Student: The target is thiosulfate dehydrogenase from Thermaceae: MNRPSTLLLVLITTLVFAQPPAPSISTQAQRGMALVLQQCAACHGARLEGRYGPPLSGPHFLGRWGGRGAEELRRYILTRMPLGRAGSLSQEQTLDLLAYLLQANGVLHAETLNLEALPKLVLPRP

The starting minibinder is: MTEEEKNELKEEAKENIKEIYEKVKEEGKATKKEAKAFAAYMKKYNGDFDEEDYEWYLEKFVDEGKPDLFVEFLKFLLENL

Predicted structure:
Amino acid sequence: MNRPSTLLLVLITTLVFAQPPAPSISTQAQRGMALVLQQCAACHGARLEGRYGPPLSGPHFLGRWGGRGAEELRRYILTRMPLGRAGSLSQEQTLDLLAYLLQANGVLHAETLNLEALPKLVLPRP
Amino acid sequence: MTEEEKNELKEEAKENIKEIYEKVKEEGKATKKEAKAFAAYMKKYNGDFDEEDYEWYLEKFVDEGKPDLFVEFLKFLLENL
């Protein structure tokens, strides 16, 4: 009786490692996603779809924010969110979560977001 | 504002939100009156709470007729303020 081949074990291991790489997002946006899940998702949904609060992506969100600058959105989040504890997010936390929201809405593609770029970044209309 | 003043505002917020919660839960519906009371109170407590935020809560909880979701939200706020 032949022993089970070492080739079969190598083949299984190779298939696991051959999975396509996950889409990359910036380290800033990764921190932003974690902040959204911790601080925002209970009201806005883990997929930004809305729940108690409005969606943070898609047509409803872009209907409100489309054509407006990312700096306006930053100041809104910094000063008015989270509801009931407004002002509890730092400027750096707000920038990180904004980078994630902009990527989720197709405004950024793995770029790092800085304060100097915000006045020129305009959210797309739906 | 002192820490004592912040705590007093937080307790006032909880009492007012609890009153709205109990009314909506008992009646099984939310009206424009409860949505406006909620929004006006959040404007007082949360500061720059604007009319677009208020209109979301009016549309979602009153116009779309989702009192169970509003009760859940008010309970969430009471637990997390």

All structures and effects here are computed, not measured by experiment.

Is the N46W, K60D mutant a stronger or weaker binder than the starting design?

Tutor: Weaker, by prediction. N46 in helix 2 hydrogen-bonds to the backbone of target R80 and G84. Tryptophan holds no steady contact, and binder Y45 loses G84 too. K60 only grazed target R51, so I suspect mainly N46W.

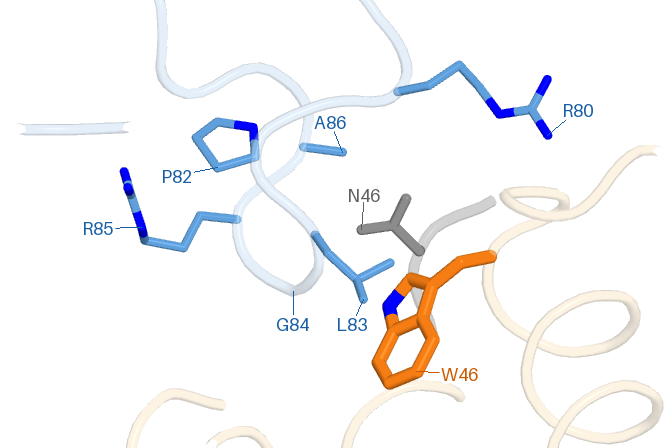
N46W near target R80 and G84, with the old side chain gray, the new one orange and target residues blue. These views use one predicted model apiece and draw its polar contacts as dashes; the discussion ignores those that don't recur across predictions.

Student: What do D50N and E52I do to the interaction?

Tutor: They are predicted to loosen it. Loop residue D50 forms salt bridges with target R64 and R80, and E52 in helix 3 with R64 and R68. The uncharged replacements lose these, suggesting that this arginine patch favors acidic partners.

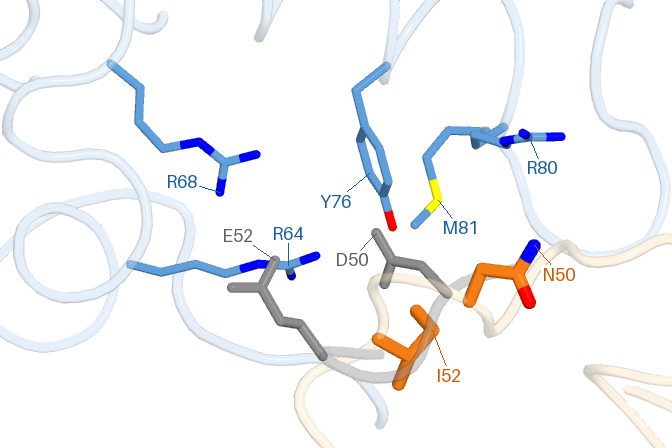
D50N and E52I near target R64, R68 and R80.

Student: Does N46W with E52L leave the target bound more firmly?

Tutor: No, less firmly in the model. Tryptophan rests against target L83 and G84 but loses the G84 hydrogen bond, while leucine touches target R64 without pairing with its charge. Binder Y45 and D48 also lose hydrogen bonds. Packing apparently cannot replace these polar links.

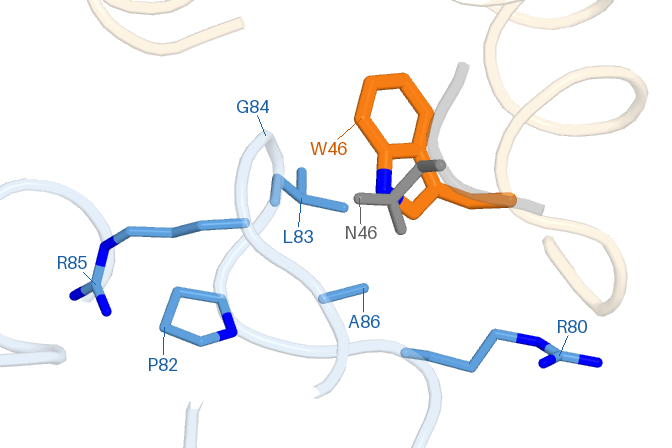
N46W near target R80, L83 and G84.

Student: Does binding get worse or better with N46W and L69I?

Tutor: Far worse, the prediction says. L69 in helix 4 originally lies against target Y52, but this mutant cannot be placed reliably, so its contacts offer no explanation.

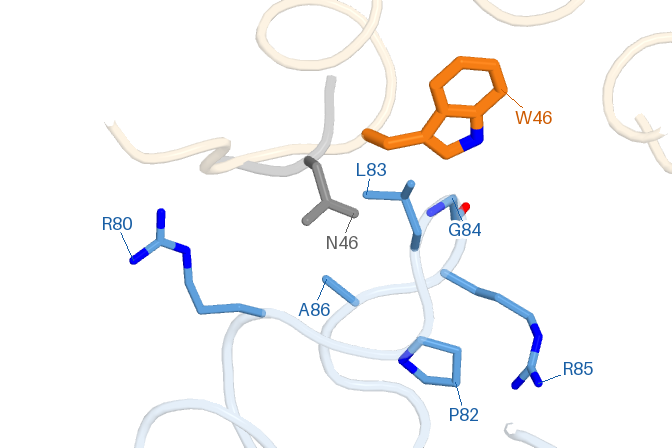
N46W beside the target loop from P82 to A86.

Student: Do F38V and F73M enhance affinity, reduce it or leave it alone?

Tutor: They reduce predicted affinity. F73 in helix 4 spans target Y52 and L83, whereas methionine reaches only Y52. Valine also loses F38's light touch on L83. The smaller side chains probably cover this hydrophobic surface less well.

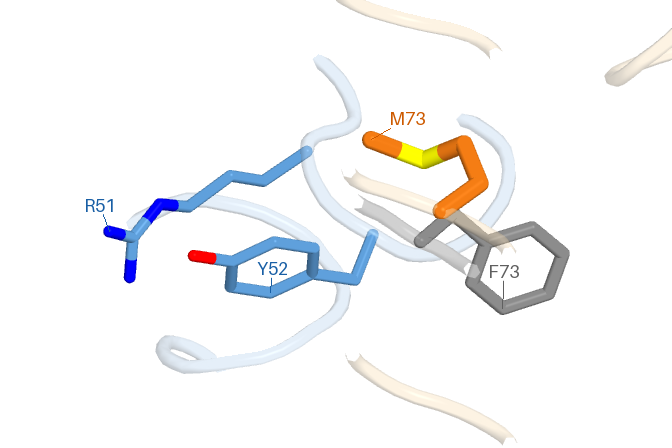
F73M near target R51 and Y52, with the old binder laid onto the new pose.

Student: Is the F61Y, L81M mutant stronger or weaker than the starting design?

Tutor: Stronger, as computed, and it becomes the current lead. F61 in helix 3 only brushed target Y52; tyrosine adds a hydroxyl and hydrogen-bonds to that residue's backbone. Terminal M81 sits against target G84 as leucine did. The new bond plausibly helps, though neither swap is tested alone.

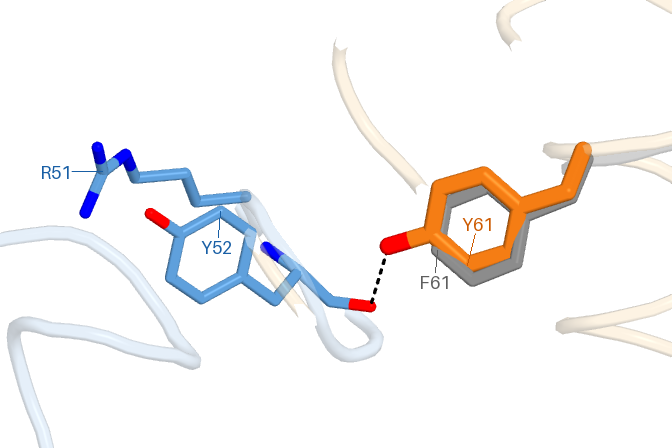
F61Y near target R51 and Y52.

Student: Say what F49I and Y57F do to the interaction.

Tutor: They tighten the modelled interaction, and both join the current lead. Loop residue 49 keeps its contact with target L83. Residue 57 in helix 3 sheds its hydroxyl and goes from resting on target G53 to skimming Y52, G53 and L83. These contacts don't clearly explain the gain.

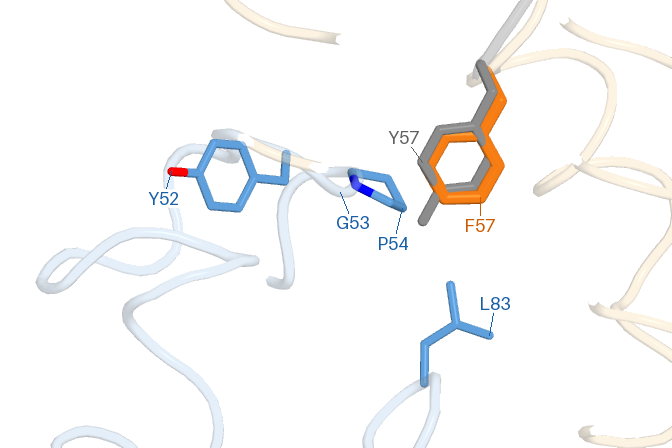
Y57F near target Y52, G53 and L83.

Student: With D48E and E52D, is the target held more firmly than by the current lead?

Tutor: No, about as firmly by prediction, so the lead stays. Loop residue 48 bonds to target R80 through its own backbone, which may make side-chain length unimportant. The shorter acid at 52 still reaches target R64.

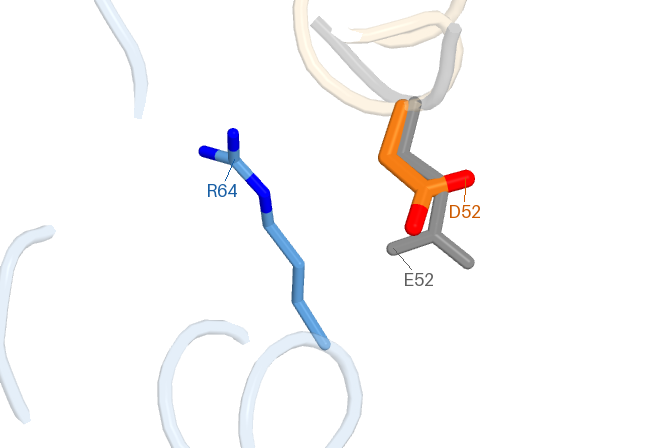
E52D beside target R64.

Student: Is binding worse or better with W56F and M81I?

Tutor: It is expected to be worse. W56 in helix 3 covers target Y52, G53, P54 and H60, while the smaller ring keeps only G53 and P54. Residue 81 still meets target G84. Reduced coverage could matter, but so could isoleucine's branched shape.

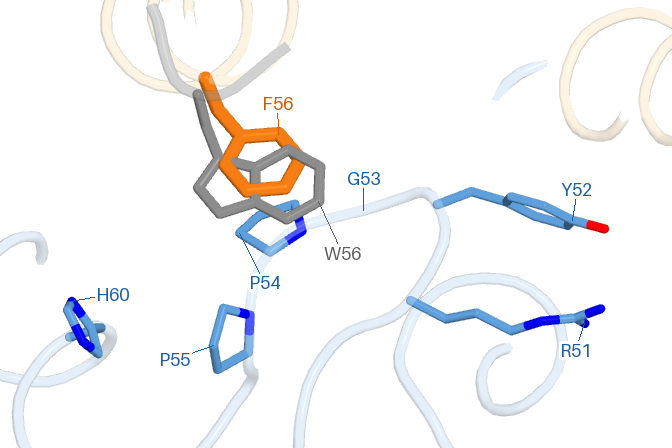
W56F near target Y52, G53, P54 and H60.

Student: How would you categorise E52D with W56F?

Tutor: Affinity-neutral in the model, so neither is kept. Phenylalanine gives up the same contacts, while D52 gains a salt bridge with target R68. Either that compensates, or W56F costs little and M81I contributed to the previous loss.

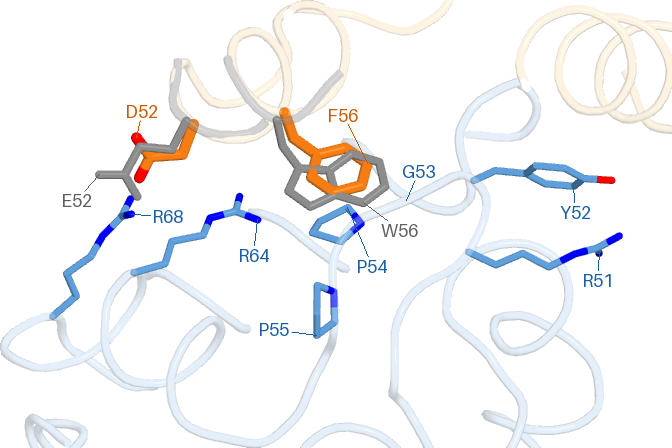
W56F and E52D near target G53, P54, R64 and R68.

Student: Is the N46E, Y61N mutant stronger or weaker than the current lead?

Tutor: Weaker, as modelled. Glutamate bonds to the backbone of target G84, R85 and A86 but abandons N46's contacts with R80 and L83. N61 keeps the bond to target Y52 without an aromatic ring. Either the shifted contacts or the missing ring could be responsible.

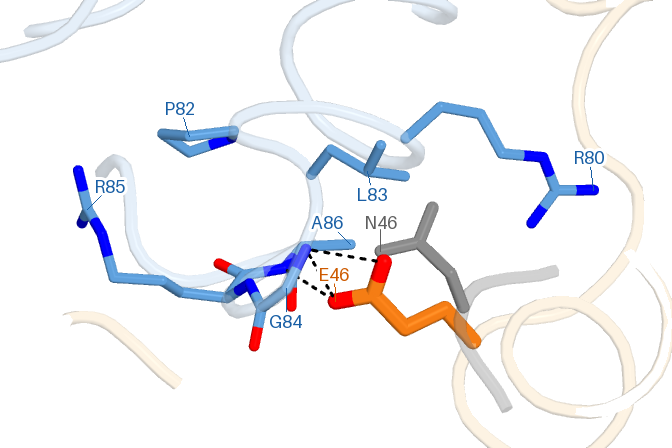
N46E near target R80, G84, R85 and A86.

Student: What happens to the interaction with E72I and N80E?

Tutor: It loosens greatly in the prediction. Binder residue 72 in helix 4 still lies against target Y52, and residue 80 turns a faint contact with target R85 into a salt bridge. The contacts leave the drop unexplained, and show that an added bridge guarantees nothing.

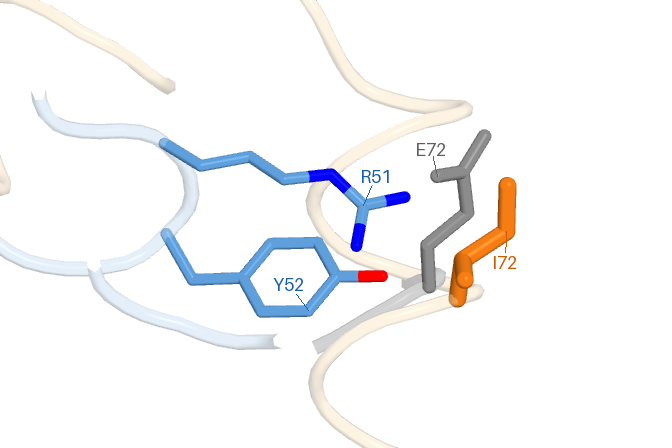
Binder E72I near target R51 and Y52.

Student: Do F57Y and K60Y leave the target bound more firmly?

Tutor: No, far less firmly by computation. Neither tyrosine in helix 3 makes lasting contact, and F57's light touches on target Y52, G53 and L83 vanish. That seems too little to explain so large a loss.

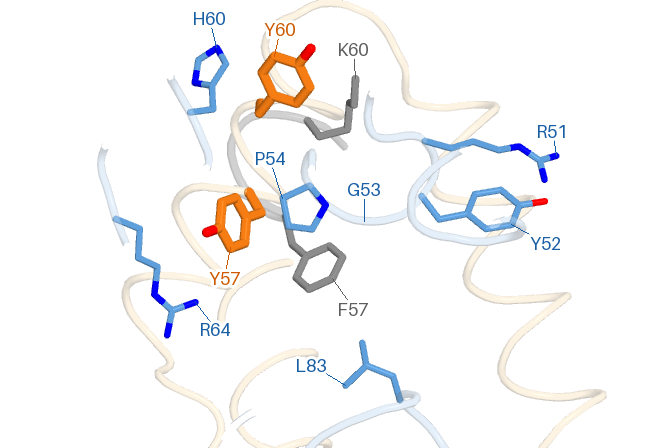
F57Y and K60Y near target R51, Y52, G53 and L83.

Student: Does binding get worse or better with D50E and K60H?

Tutor: Better, the model predicts, and both enter the current lead. Binder H60 hydrogen-bonds to the backbone of target R51, where lysine had no stable contact. E50 keeps the bridges to target R64 and R68 and the Y76 contacts that D50 had in the preceding lead, although it approaches the like-charged target E72. Histidine's bond may explain the gain, but the swaps aren't separated.

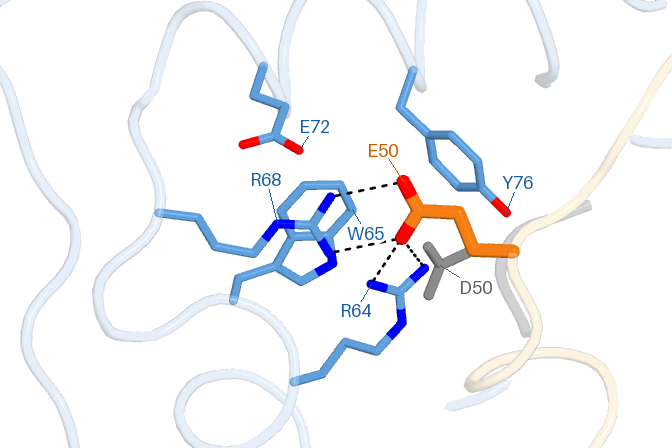
D50E near target R64, R68, E72 and Y76.

Student: Are E52D and K75E together affinity-enhancing, reducing or neutral?

Tutor: Affinity-reducing, as computed. Residue 52 still touches target R64, and residue 75 in helix 4 has no steady target contact either way. Binder F73 loses target L83, so the effect may be indirect.

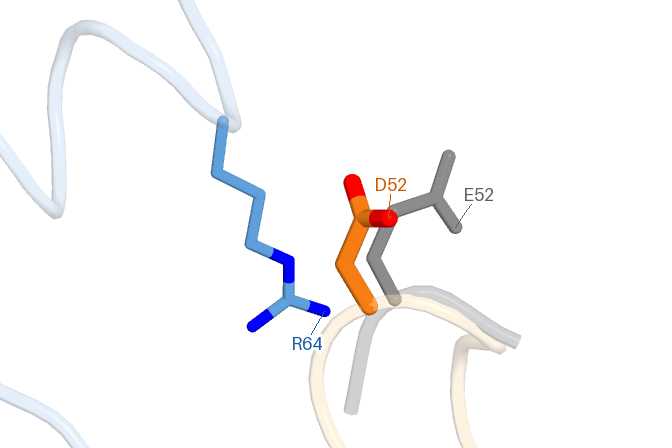
E52D next to target R64.

Student: Is the A30V, E52D mutant stronger or weaker?

Tutor: Neither; it is predicted about on par with the current lead, which stays. Loop residue 30 remains off the interface, and D52 keeps contact with target R64. Binder E50 loses its bridge to R64 at little apparent cost.

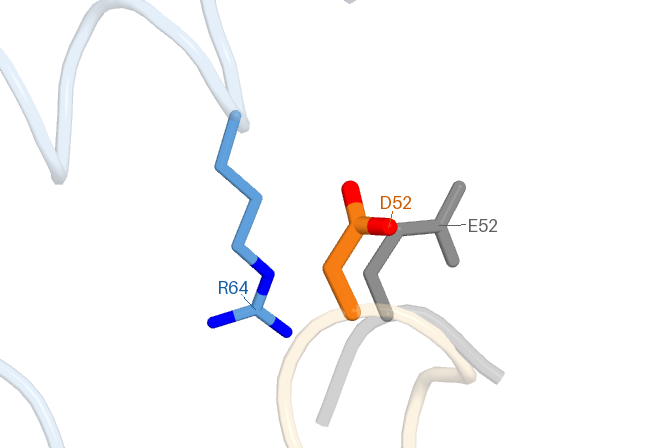
E52D shown with target R64.

Student: Say what E34D and D48E do to the interaction.

Tutor: Nothing notable; the modelled interaction holds, and neither is adopted. Neither acid at 34 in helix 2 engages the target, and the backbone bond from 48 to target R80 again survives.

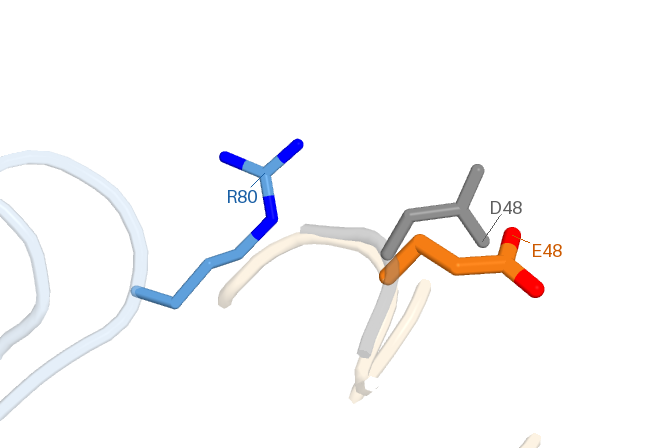
D48E beside target R80.

Student: Is the target bound more firmly with E55D and K75E?

Tutor: No, about as firmly in the prediction, so the lead is unchanged. Neither position steadily contacts the target before or after. Binder F73 again loses target L83, so that loss alone probably doesn't explain the E52D, K75E result.

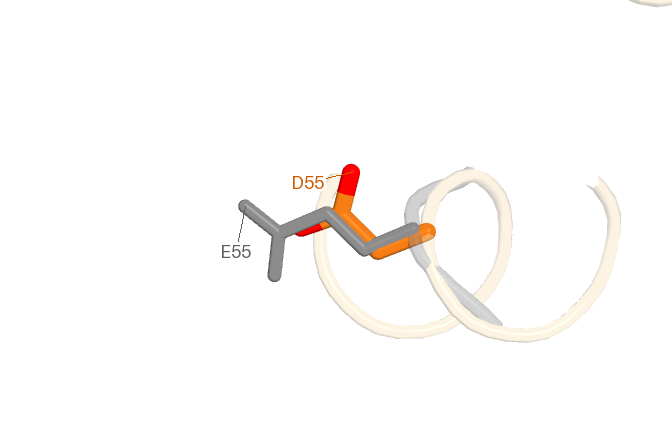
E55D, with no target residue close enough to draw.

Student: Is binding worse or better with H60R and L69F?

Tutor: It is predicted to be far worse. Arginine keeps histidine's bond to the backbone of target R51, and phenylalanine touches R51 as well as leucine's partner, target Y52. Crowding or added positive charge near R51 might be responsible, but the contacts don't settle it.

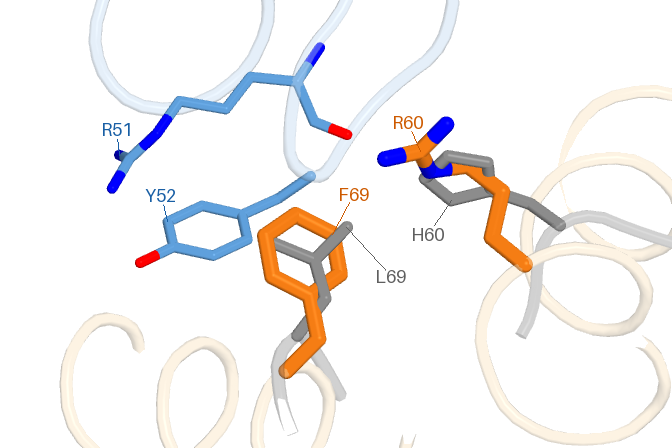
Binder L69F and H60R near target R51 and Y52.

Student: Which design comes out best, and what does this target want?

Tutor: The best carries F49I, D50E, Y57F, K60H, F61Y and L81M, and is predicted to bind far better than the start, with a confidently modelled interface: MTEEEKNELKEEAKENIKEIYEKVKEEGKATKKEAKAFAAYMKKYNGDIEEEDYEWFLEHYVDEGKPDLFVEFLKFLLENM

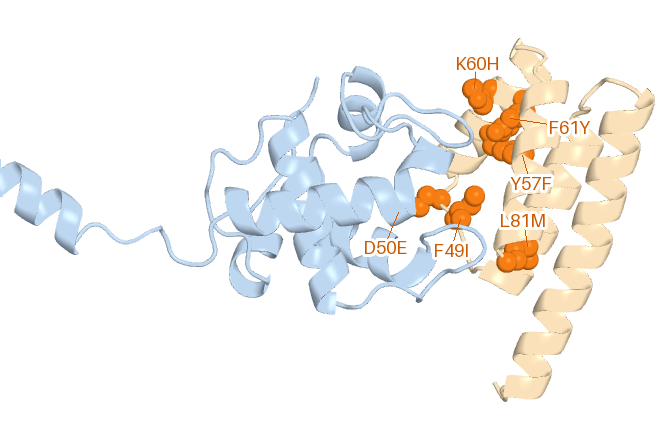
The whole final complex, with the target pale blue, the binder pale orange and side chains that differ from the start as orange spheres.

Tutor: The predictions favor hydrogen bonds to the target's loop backbones: binder Y45 to G84, N46 to R80 and G84, H60 to R51, and Y61 to Y52. They also favor acids at binder 50, 52 and 53 facing the arginine patch around target R64, and retain binder E72 opposite target R51.

Hydrophobic side chains carry the rest. Binder L69, F73 and F76 surround target Y52, binder M42 and F73 cover target L83, and binder W56 lies over target G53 and P54, where phenylalanine is tolerated in one pairing.

The predictions argue against tryptophan or glutamate at binder 46, neutralising the acids at 50, 52 or 72, methionine at 73, and combining F57Y with K60Y or H60R with L69F. Since the swaps all come in pairs, each single-position preference remains an inference.